# Mutating a minibinder against 4-carboxymuconolactone decarboxylase

Target, 4-carboxymuconolactone decarboxylase from Paenibacillus: MSDSSKELTIAQKNFGDFAPKIVELTDDVLFGDIWKREELSPRDRSLITISSLITGGNTQQLKNHLNLAKQNGLTEEELIEVMTHLAFYAGWPKAMSALTVAKEVFSTEK

Starting binder, 65 residues: ENAFERAFRTLARAYYHEMRRRGLLPSPEARREVLRGMRDIMRAAGLSEEDWQVFLRAFEEAEAQ

Computed backbone of the complex, before any changes:
């Protein structure tokens, strides 16, 4: 990725030259292969990924995956419903934390 | 009205019915502690006082029914 007019991948932004193997695995294997496999649609992969991030409390990555989920066909209303649903499975604190992230990502964009 | 308000209203109604079902609302003091717990959760999550007021009003509406 030497072209300065192109956006760096999220993995490149996070790890760059610090952890080049993780960048390679994330970009080429996770997103370049696993996410493209037909056994689950991109929409379904976003739902399970977001559920895992919310349940684990990983709000740092949740912002990026909410945006990816929208690209994969999920609406903001559907994503908020995921968080409502998960209050009963992941627990209320994790669901409320997810709603805060969603408010930041969705409502600030207008 | 918006999706967030709808979510907080849905969650508040569910929270009321669950706390009532568990017998956790037998007195004004117990009610105050239940509400304080959720307010603390929402504050720790970074939600606003306005978000809390939406939740609280829906809780009170469910209670009045």
């Amino acid at each position: 990725m030497s072209d300065s007019s192109k956006e760096l991948t999220i993995a490149q932004k996070n790890f760059g030259d610090f952890a080049p193997k993780i960048v390679e695995l994330t970009d080429d294997v996770l997103f370049g292969d696993i996410w493209k496999r037909e056994e689950l649609s991109p929409r379904d992969r976003s739902l399970i990924t977001i559920s895992s991030l919310i349940t684990g409390g990983n709000t740092q990555q949740l912002k990026n995956h909410l945006n990816l989920a929208k690209q994969n066909g999920l609406t903001e209303e559907e994503l908020i419903e995921v968080m409502t649903h998960l209050a009963f499975y992941a627990g209320w604190p994790k669901a409320m934390s997810a709603l805060t992230v969603a408010k930041e990502v969705f409502s600030t964009e207008k | 009205e918006n999706a967030f308000e709808r979510a907080f209203r849905t969650l508040a109604r569910a929270y009321y019915h669950e706390m009532r079902r568990r017998g956790l609302l037998p007195s004004p003091e117990a009610r105050r502690e239940v509400l304080r717990g959720m307010r603390d959760i929402m504050r720790a999550a970074g939600l606003s006082e306005e978000d809390w007021q939406v939740f609280l009003r829906a809780f009170e509406e469910a209670e009045a029914q």

The site was a helical surface with a hydrophobic centre and charged edges. Binder helix 1 ran from target Ile80 and Phe106 to Trp92, and helix 2 covered target Pro93 and Met96. Binder Arg6 and Asp51 formed salt bridges with target Glu77 and Lys103, respectively. Every structure, gain, loss and tie described here was computed, not measured.

## 1. F4V and R6Q

The thing to know about F4V with R6Q is that the pair weakened the predicted interaction. Binder Phe4 had rested against target Ile80, Ala102, Lys103 and Phe106. Valine offers less surface, and glutamine lacks the charge that paired with target Glu77. The mutant could not be placed reliably, and either loss may have mattered.

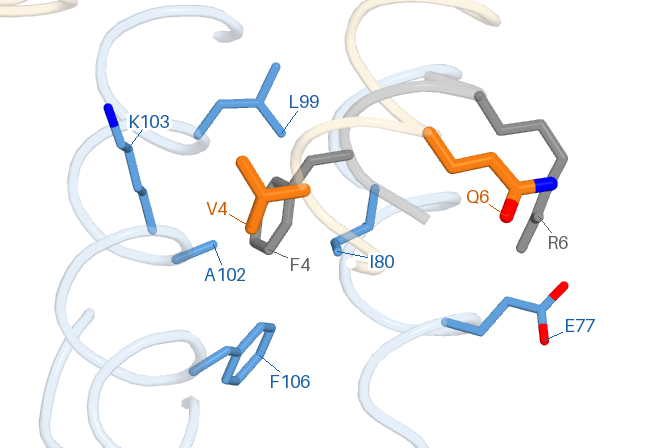
F4V and R6Q near target Glu77, Ile80 and Phe106, with old side chains gray, new ones orange and target residues blue. Each close-up shows one of several predicted models, with close polar atoms joined by dashes; the text goes by what most predictions agree on, which may be fewer bonds.

## 2. A3S and A45N

When A3S and A45N were made in the starting binder, predicted binding fell sharply. Binder Ala3 had only grazed target Glu77 and Ile80, whereas Ala45 lay against target Met96, with a backbone hydrogen bond to Thr100. Asparagine may have crowded that close approach, but no dependable pose emerged to show it.

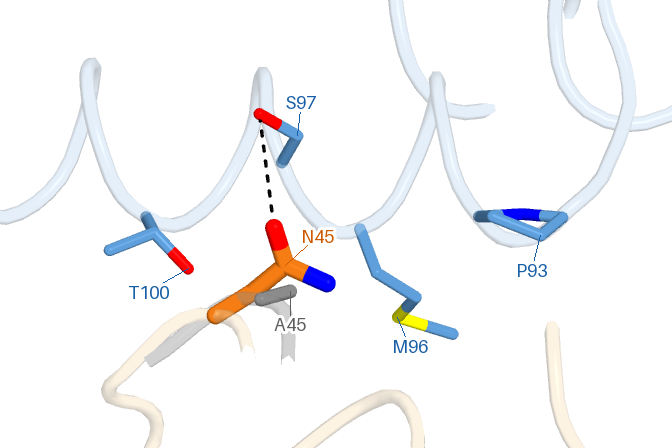
A45N beside target Pro93, Met96, Ser97 and Thr100.

## 3. Y15M

In terms of predicted binding, Y15M was neither a gain nor a loss. Methionine kept the tyrosine's contact with target Trp92, suggesting that this helix 1 position did not need a ring. Contacts added elsewhere, including binder Phe55 with target Trp92, brought no clear benefit, and the starting design remained the incumbent.

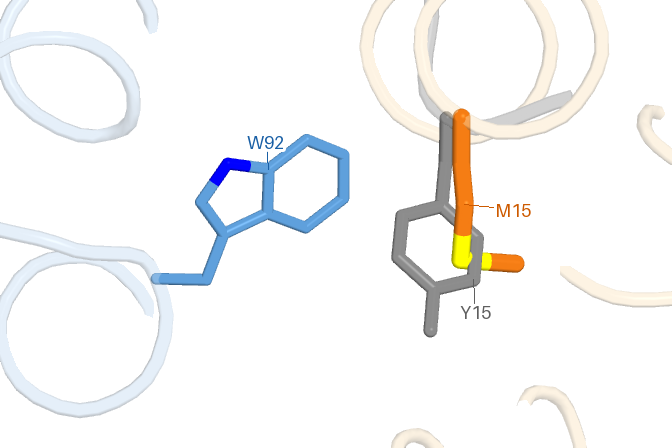
Y15M beside target Trp92.

## 4. L11M and L47E

Grafting L11M and L47E onto the incumbent greatly loosened its predicted grip. Binder Leu11 had touched target Thr84 and Trp92, and the binder's loop residue Leu47 had covered target Met96 and Thr100. No convincing complex formed. A charge beside that hydrophobic patch could have been costly, as could the more flexible methionine.

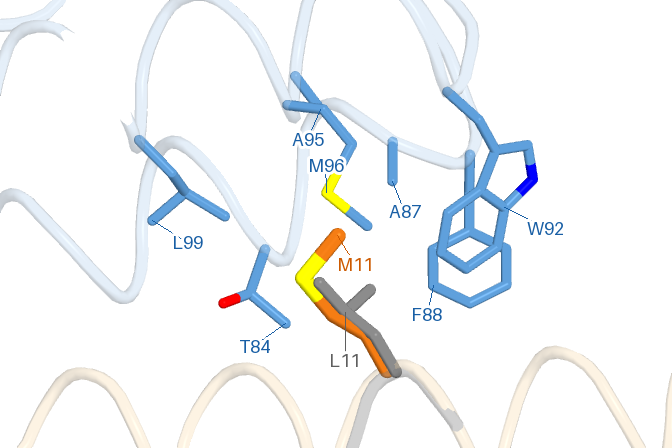
L11M among target Thr84, Trp92, Ala95 and Met96.

## 5. A3K

Relative to the incumbent, A3K made a better predicted binder. Where alanine had scarcely reached the target, lysine lay along target Glu76, Glu77 and Ile80 and formed a salt bridge with Glu76. A long, positive side chain probably suited this acidic edge. Although binder Asp51 lost its packing against target Lys103, the mutant became the incumbent.

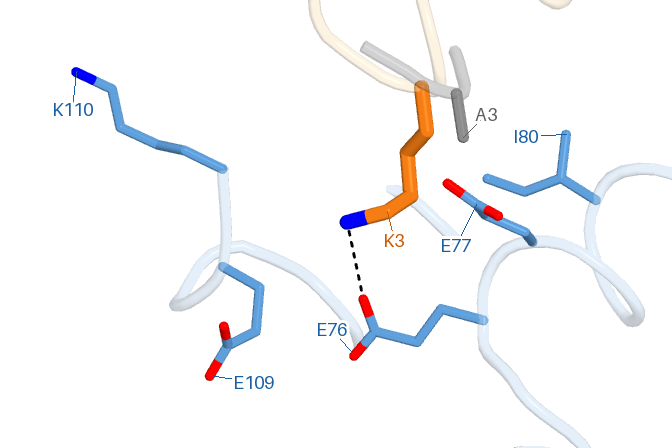
A3K near target Glu76, Glu77 and Ile80.

## 6. I41S and L47G

The thing to know about I41S with L47G is that the pair greatly strengthened the predicted interaction. On helix 2, Ser41 kept isoleucine's contacts with target Pro93 and Met96 and added a backbone hydrogen bond to Ser97. In the loop, Gly47 gave up target Met96 and only brushed Thr100.

Helix 1 contacts shifted too: binder Ala7 gained target Leu99, and binder Phe8 gained Met96 and Leu99, while contacts with target Thr84, Phe88 and Ala102 were lost. Smaller side chains may have let the binder settle differently, though neither mutation was tested alone. Both joined Lys3 in the new incumbent.

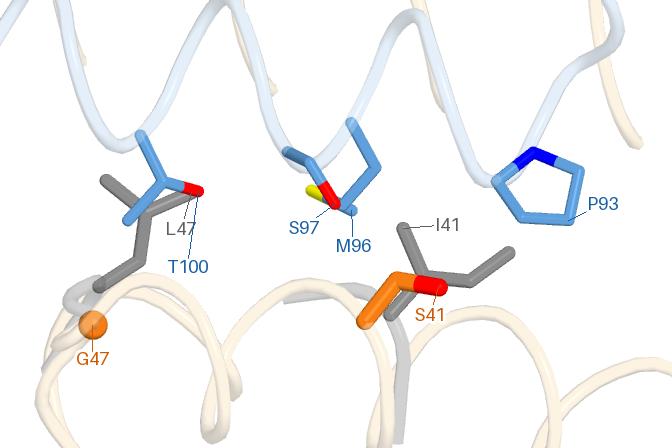
I41S and L47G near target Pro93, Met96, Ser97 and Thr100, with the old binder laid onto the new pose.

## 7. E18R and A45V

With E18R and A45V in the binder, predicted binding dropped steeply. Arg18 touched target Trp92, as glutamate had. Val45 kept target Ser97 and Thr100 and also reached Thr59 and Val101, while binder Phe8 lost target Lys103. The branched valine may have nudged the binder out of position, but the charge reversal could also have contributed.

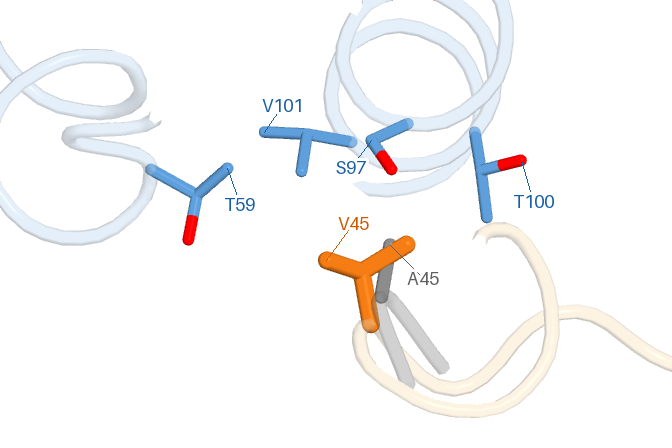
A45V among target Thr59, Ser97, Thr100 and Val101.

## 8. K3A and M42F

For predicted binding, K3A with M42F was a large step backward. The incumbent's Lys3 formed salt bridges with target Glu76 and Glu77, and its Met42 rested on target Met96. The mutant removed that charge and put a rigid ring at the centre of the interface. Its placement was too uncertain to separate the effects.

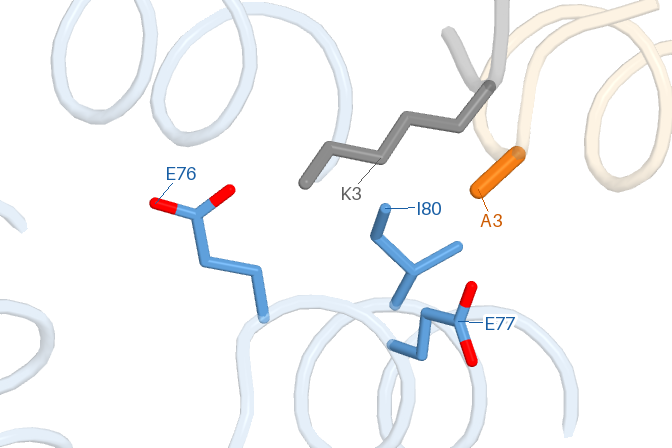
K3A near target Glu76, Glu77 and Ile80.

## 9. L11F and F55Y

Adding L11F and F55Y to the incumbent left its modelled grip much looser. Phe11 retained leucine's contacts with target Trp92, Ala95 and Met96 and extended to Ala87 and Leu99, while binder Ala7 lost Leu99. Tyr55 stayed on target Met96. The contacts did not explain so large a loss; crowding or a poorly accommodated hydroxyl was possible.

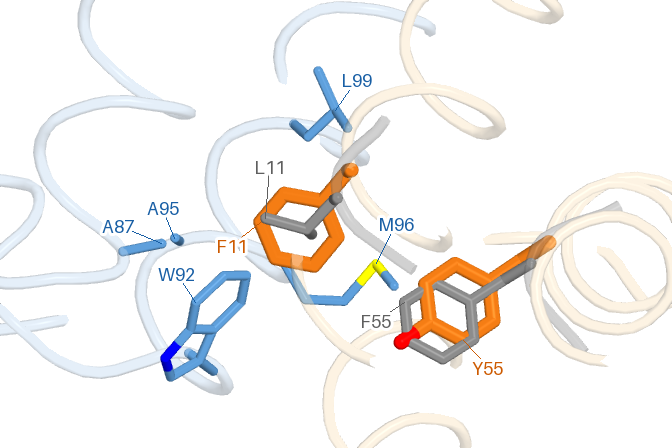
L11F and F55Y near target Ala87, Trp92, Met96 and Leu99.

## 10. F55L

Compared with the incumbent, F55L made a far poorer predicted binder. Phe55 had reached from helix 3 to target Met96, and with leucine no reliable binding arrangement was found. The ring probably filled space that leucine could not, and may also have braced the binder's own helices.

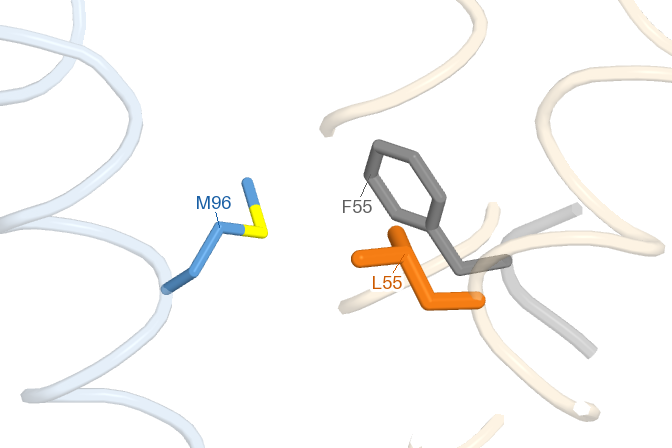
F55L beside target Met96.

## 11. K3G and M19Y

The thing to know about K3G with M19Y is that the predicted interaction became much weaker. Gly3 lost the salt bridges to target Glu76 and Glu77 and only skimmed Ile80. Binder Met19 had made marginal contact with target Trp92, and tyrosine found no steady partner. The lost charge and glycine's low helix propensity seemed the likelier causes.

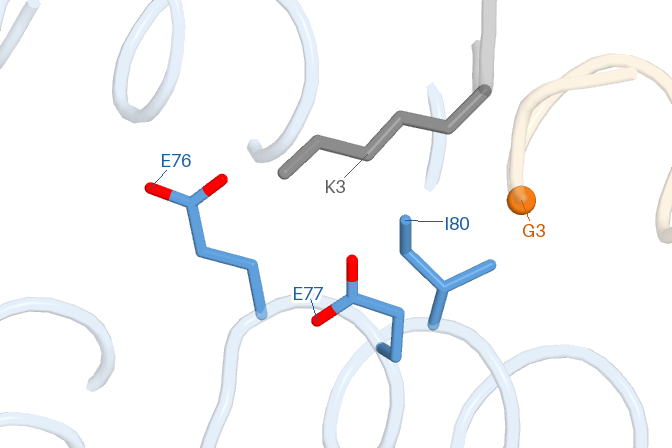
K3G near target Glu76, Glu77 and Ile80.

## 12. Y15V

When Y15V was made, predicted binding stayed about level. Valine still met target Trp92. Binder Ala14 and Glu18 gained target Phe88, while binder Leu11 lost target Trp92 and Ala95, changes that may have offset each other. As with methionine, the ring appeared dispensable, and the incumbent was kept.

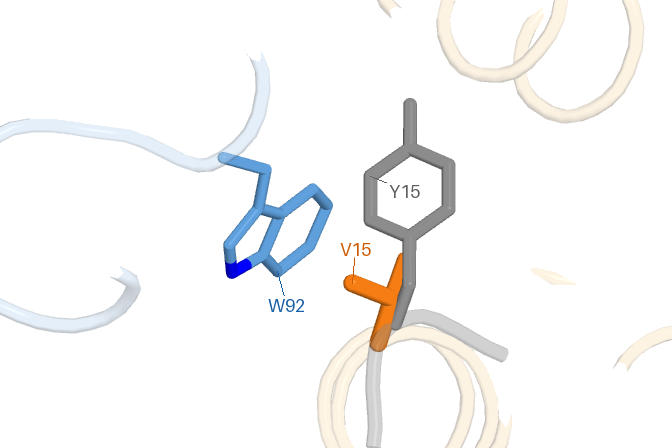
Y15V beside target Trp92.

## 13. L11A and Y15A

In terms of computed binding, L11A with Y15A was a major setback. Both binder residues had leaned on target Trp92, and Leu11 also on Ala95 and Met96. Alanines probably left too little hydrophobic surface there, and the mutant had no well-defined pose. The earlier tolerance at position 15 pointed toward Leu11, without isolating it.

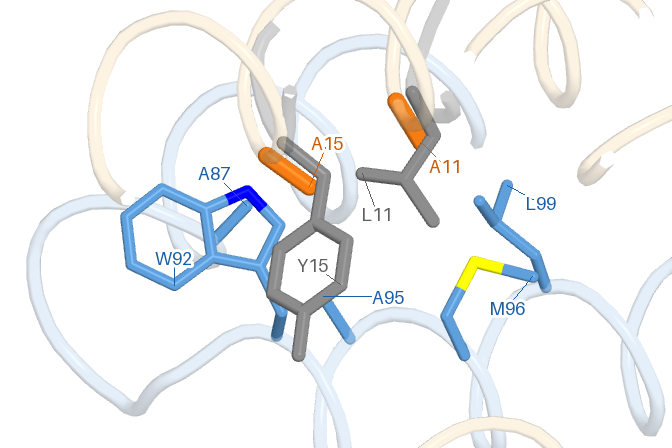
L11A and Y15A near target Trp92, Ala95 and Met96.

## 14. L11T

Grafting L11T onto the incumbent loosened its predicted grip severely. No trustworthy pose remained, and here position 11 alone was responsible. Threonine is shorter, more polar and less favorable in a helix than leucine, so it probably fitted poorly against target Trp92, Ala95 and Met96.

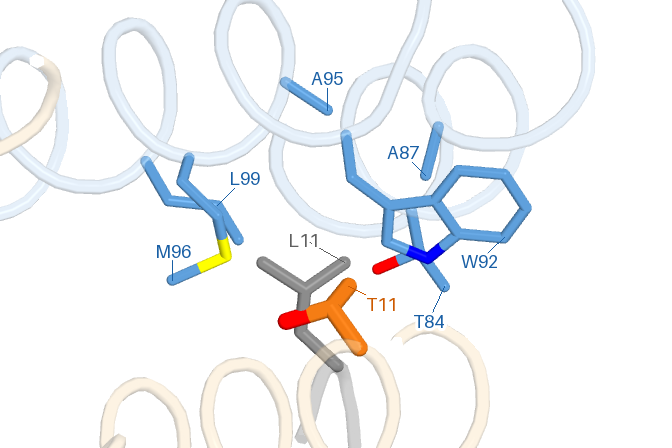
L11T among target Trp92, Ala95, Met96 and Leu99.

## 15. M42F

Relative to the incumbent, M42F alone gave a much poorer predicted binder. Phe42 kept target Met96 and added Pro93 and Ser97, with a backbone hydrogen bond to the latter. However, binder Phe8, Leu11 and Ala14 lost target Lys103, Ala95 and Trp92, respectively. Helix 1 gained other contacts, suggesting that the ring had pushed it into a less favorable position.

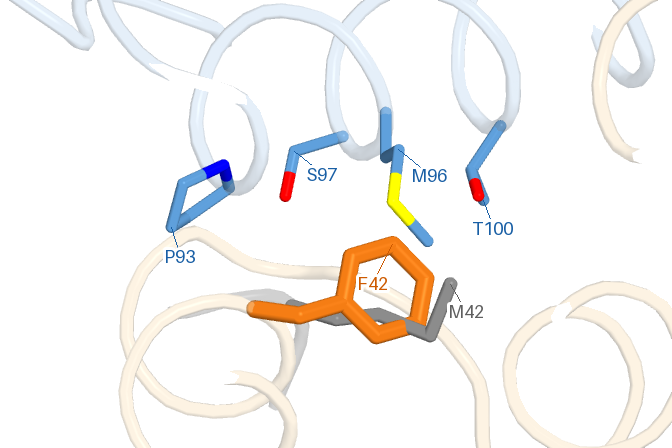
M42F near target Pro93, Met96 and Ser97, with the old binder laid onto the new pose.

## 16. K3A

The thing to know about K3A alone is that it greatly weakened the predicted interaction. Without lysine to pair with target Glu76 and Glu77, the binder could not be positioned with confidence. The starting design had managed with alanine, so the incumbent had perhaps come to depend more on this anchor.

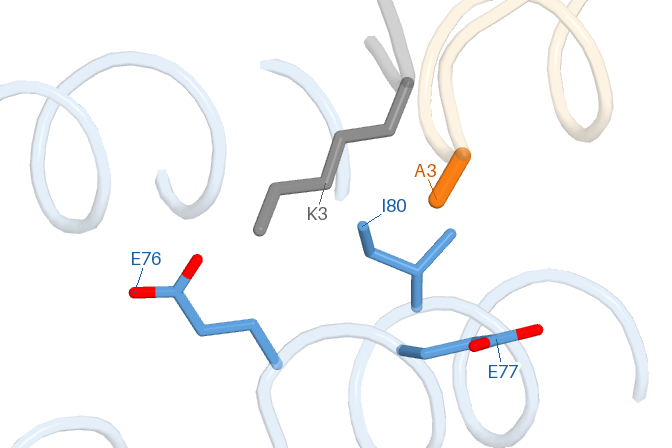
K3A beside target Glu76, Glu77 and Ile80.

## 17. A7M and F8I

When A7M and F8I were introduced, predicted binding fell a long way. Binder Ala7 had sat against target Leu99, and Phe8 had spanned target Met96, Leu99 and Lys103. Methionine may have been too large, or isoleucine a poor substitute for the ring; no credible pose was available to decide.

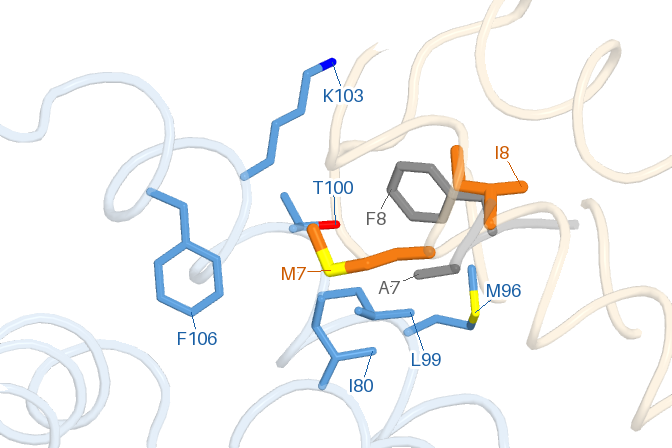
A7M and F8I near target Met96, Leu99 and Lys103.

## The best design and what the target wants

The best design was mutant 6, carrying A3K, I41S and L47G. It had a confidently modelled interface and was predicted to bind far better than the start.

Final binder: ENKFERAFRTLARAYYHEMRRRGLLPSPEARREVLRGMRDSMRAAGGSEEDWQVFLRAFEEAEAQ

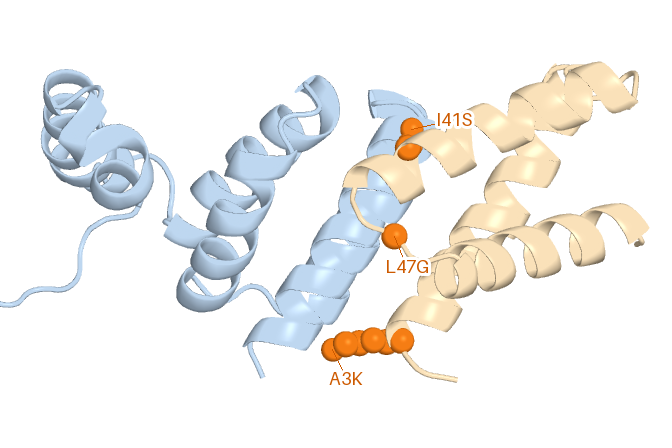
The whole final complex, with the target pale blue, the binder pale orange and side chains that differ from the start as orange spheres.

The predictions favored a closely fitted hydrophobic centre with complementary charges at its edge. Binder Phe8, Leu11, Met38, Met42 and Phe55 covered the target surface around Trp92, Met96 and Leu99, and binder Phe4 met target Ile80 and Phe106. Binder Lys3 paired with target Glu76 and Glu77, and binder Asp51 with target Lys103.

Single mutations in the binder supported lysine over alanine at position 3, leucine over threonine at 11, flexible methionine over phenylalanine at 42, and phenylalanine over leucine at 55. Position 15 accepted tyrosine, methionine or valine. Evidence for small residues near target Ser97 and Thr100, namely binder Ser41, Ala45 and Gly47, came only from paired mutations.

The predictions argued against removing the charge at position 3, trimming the central hydrophobic side chains at 11 and 55, or adding bulk to the contact face of helix 2, even where a larger residue touched more of the target.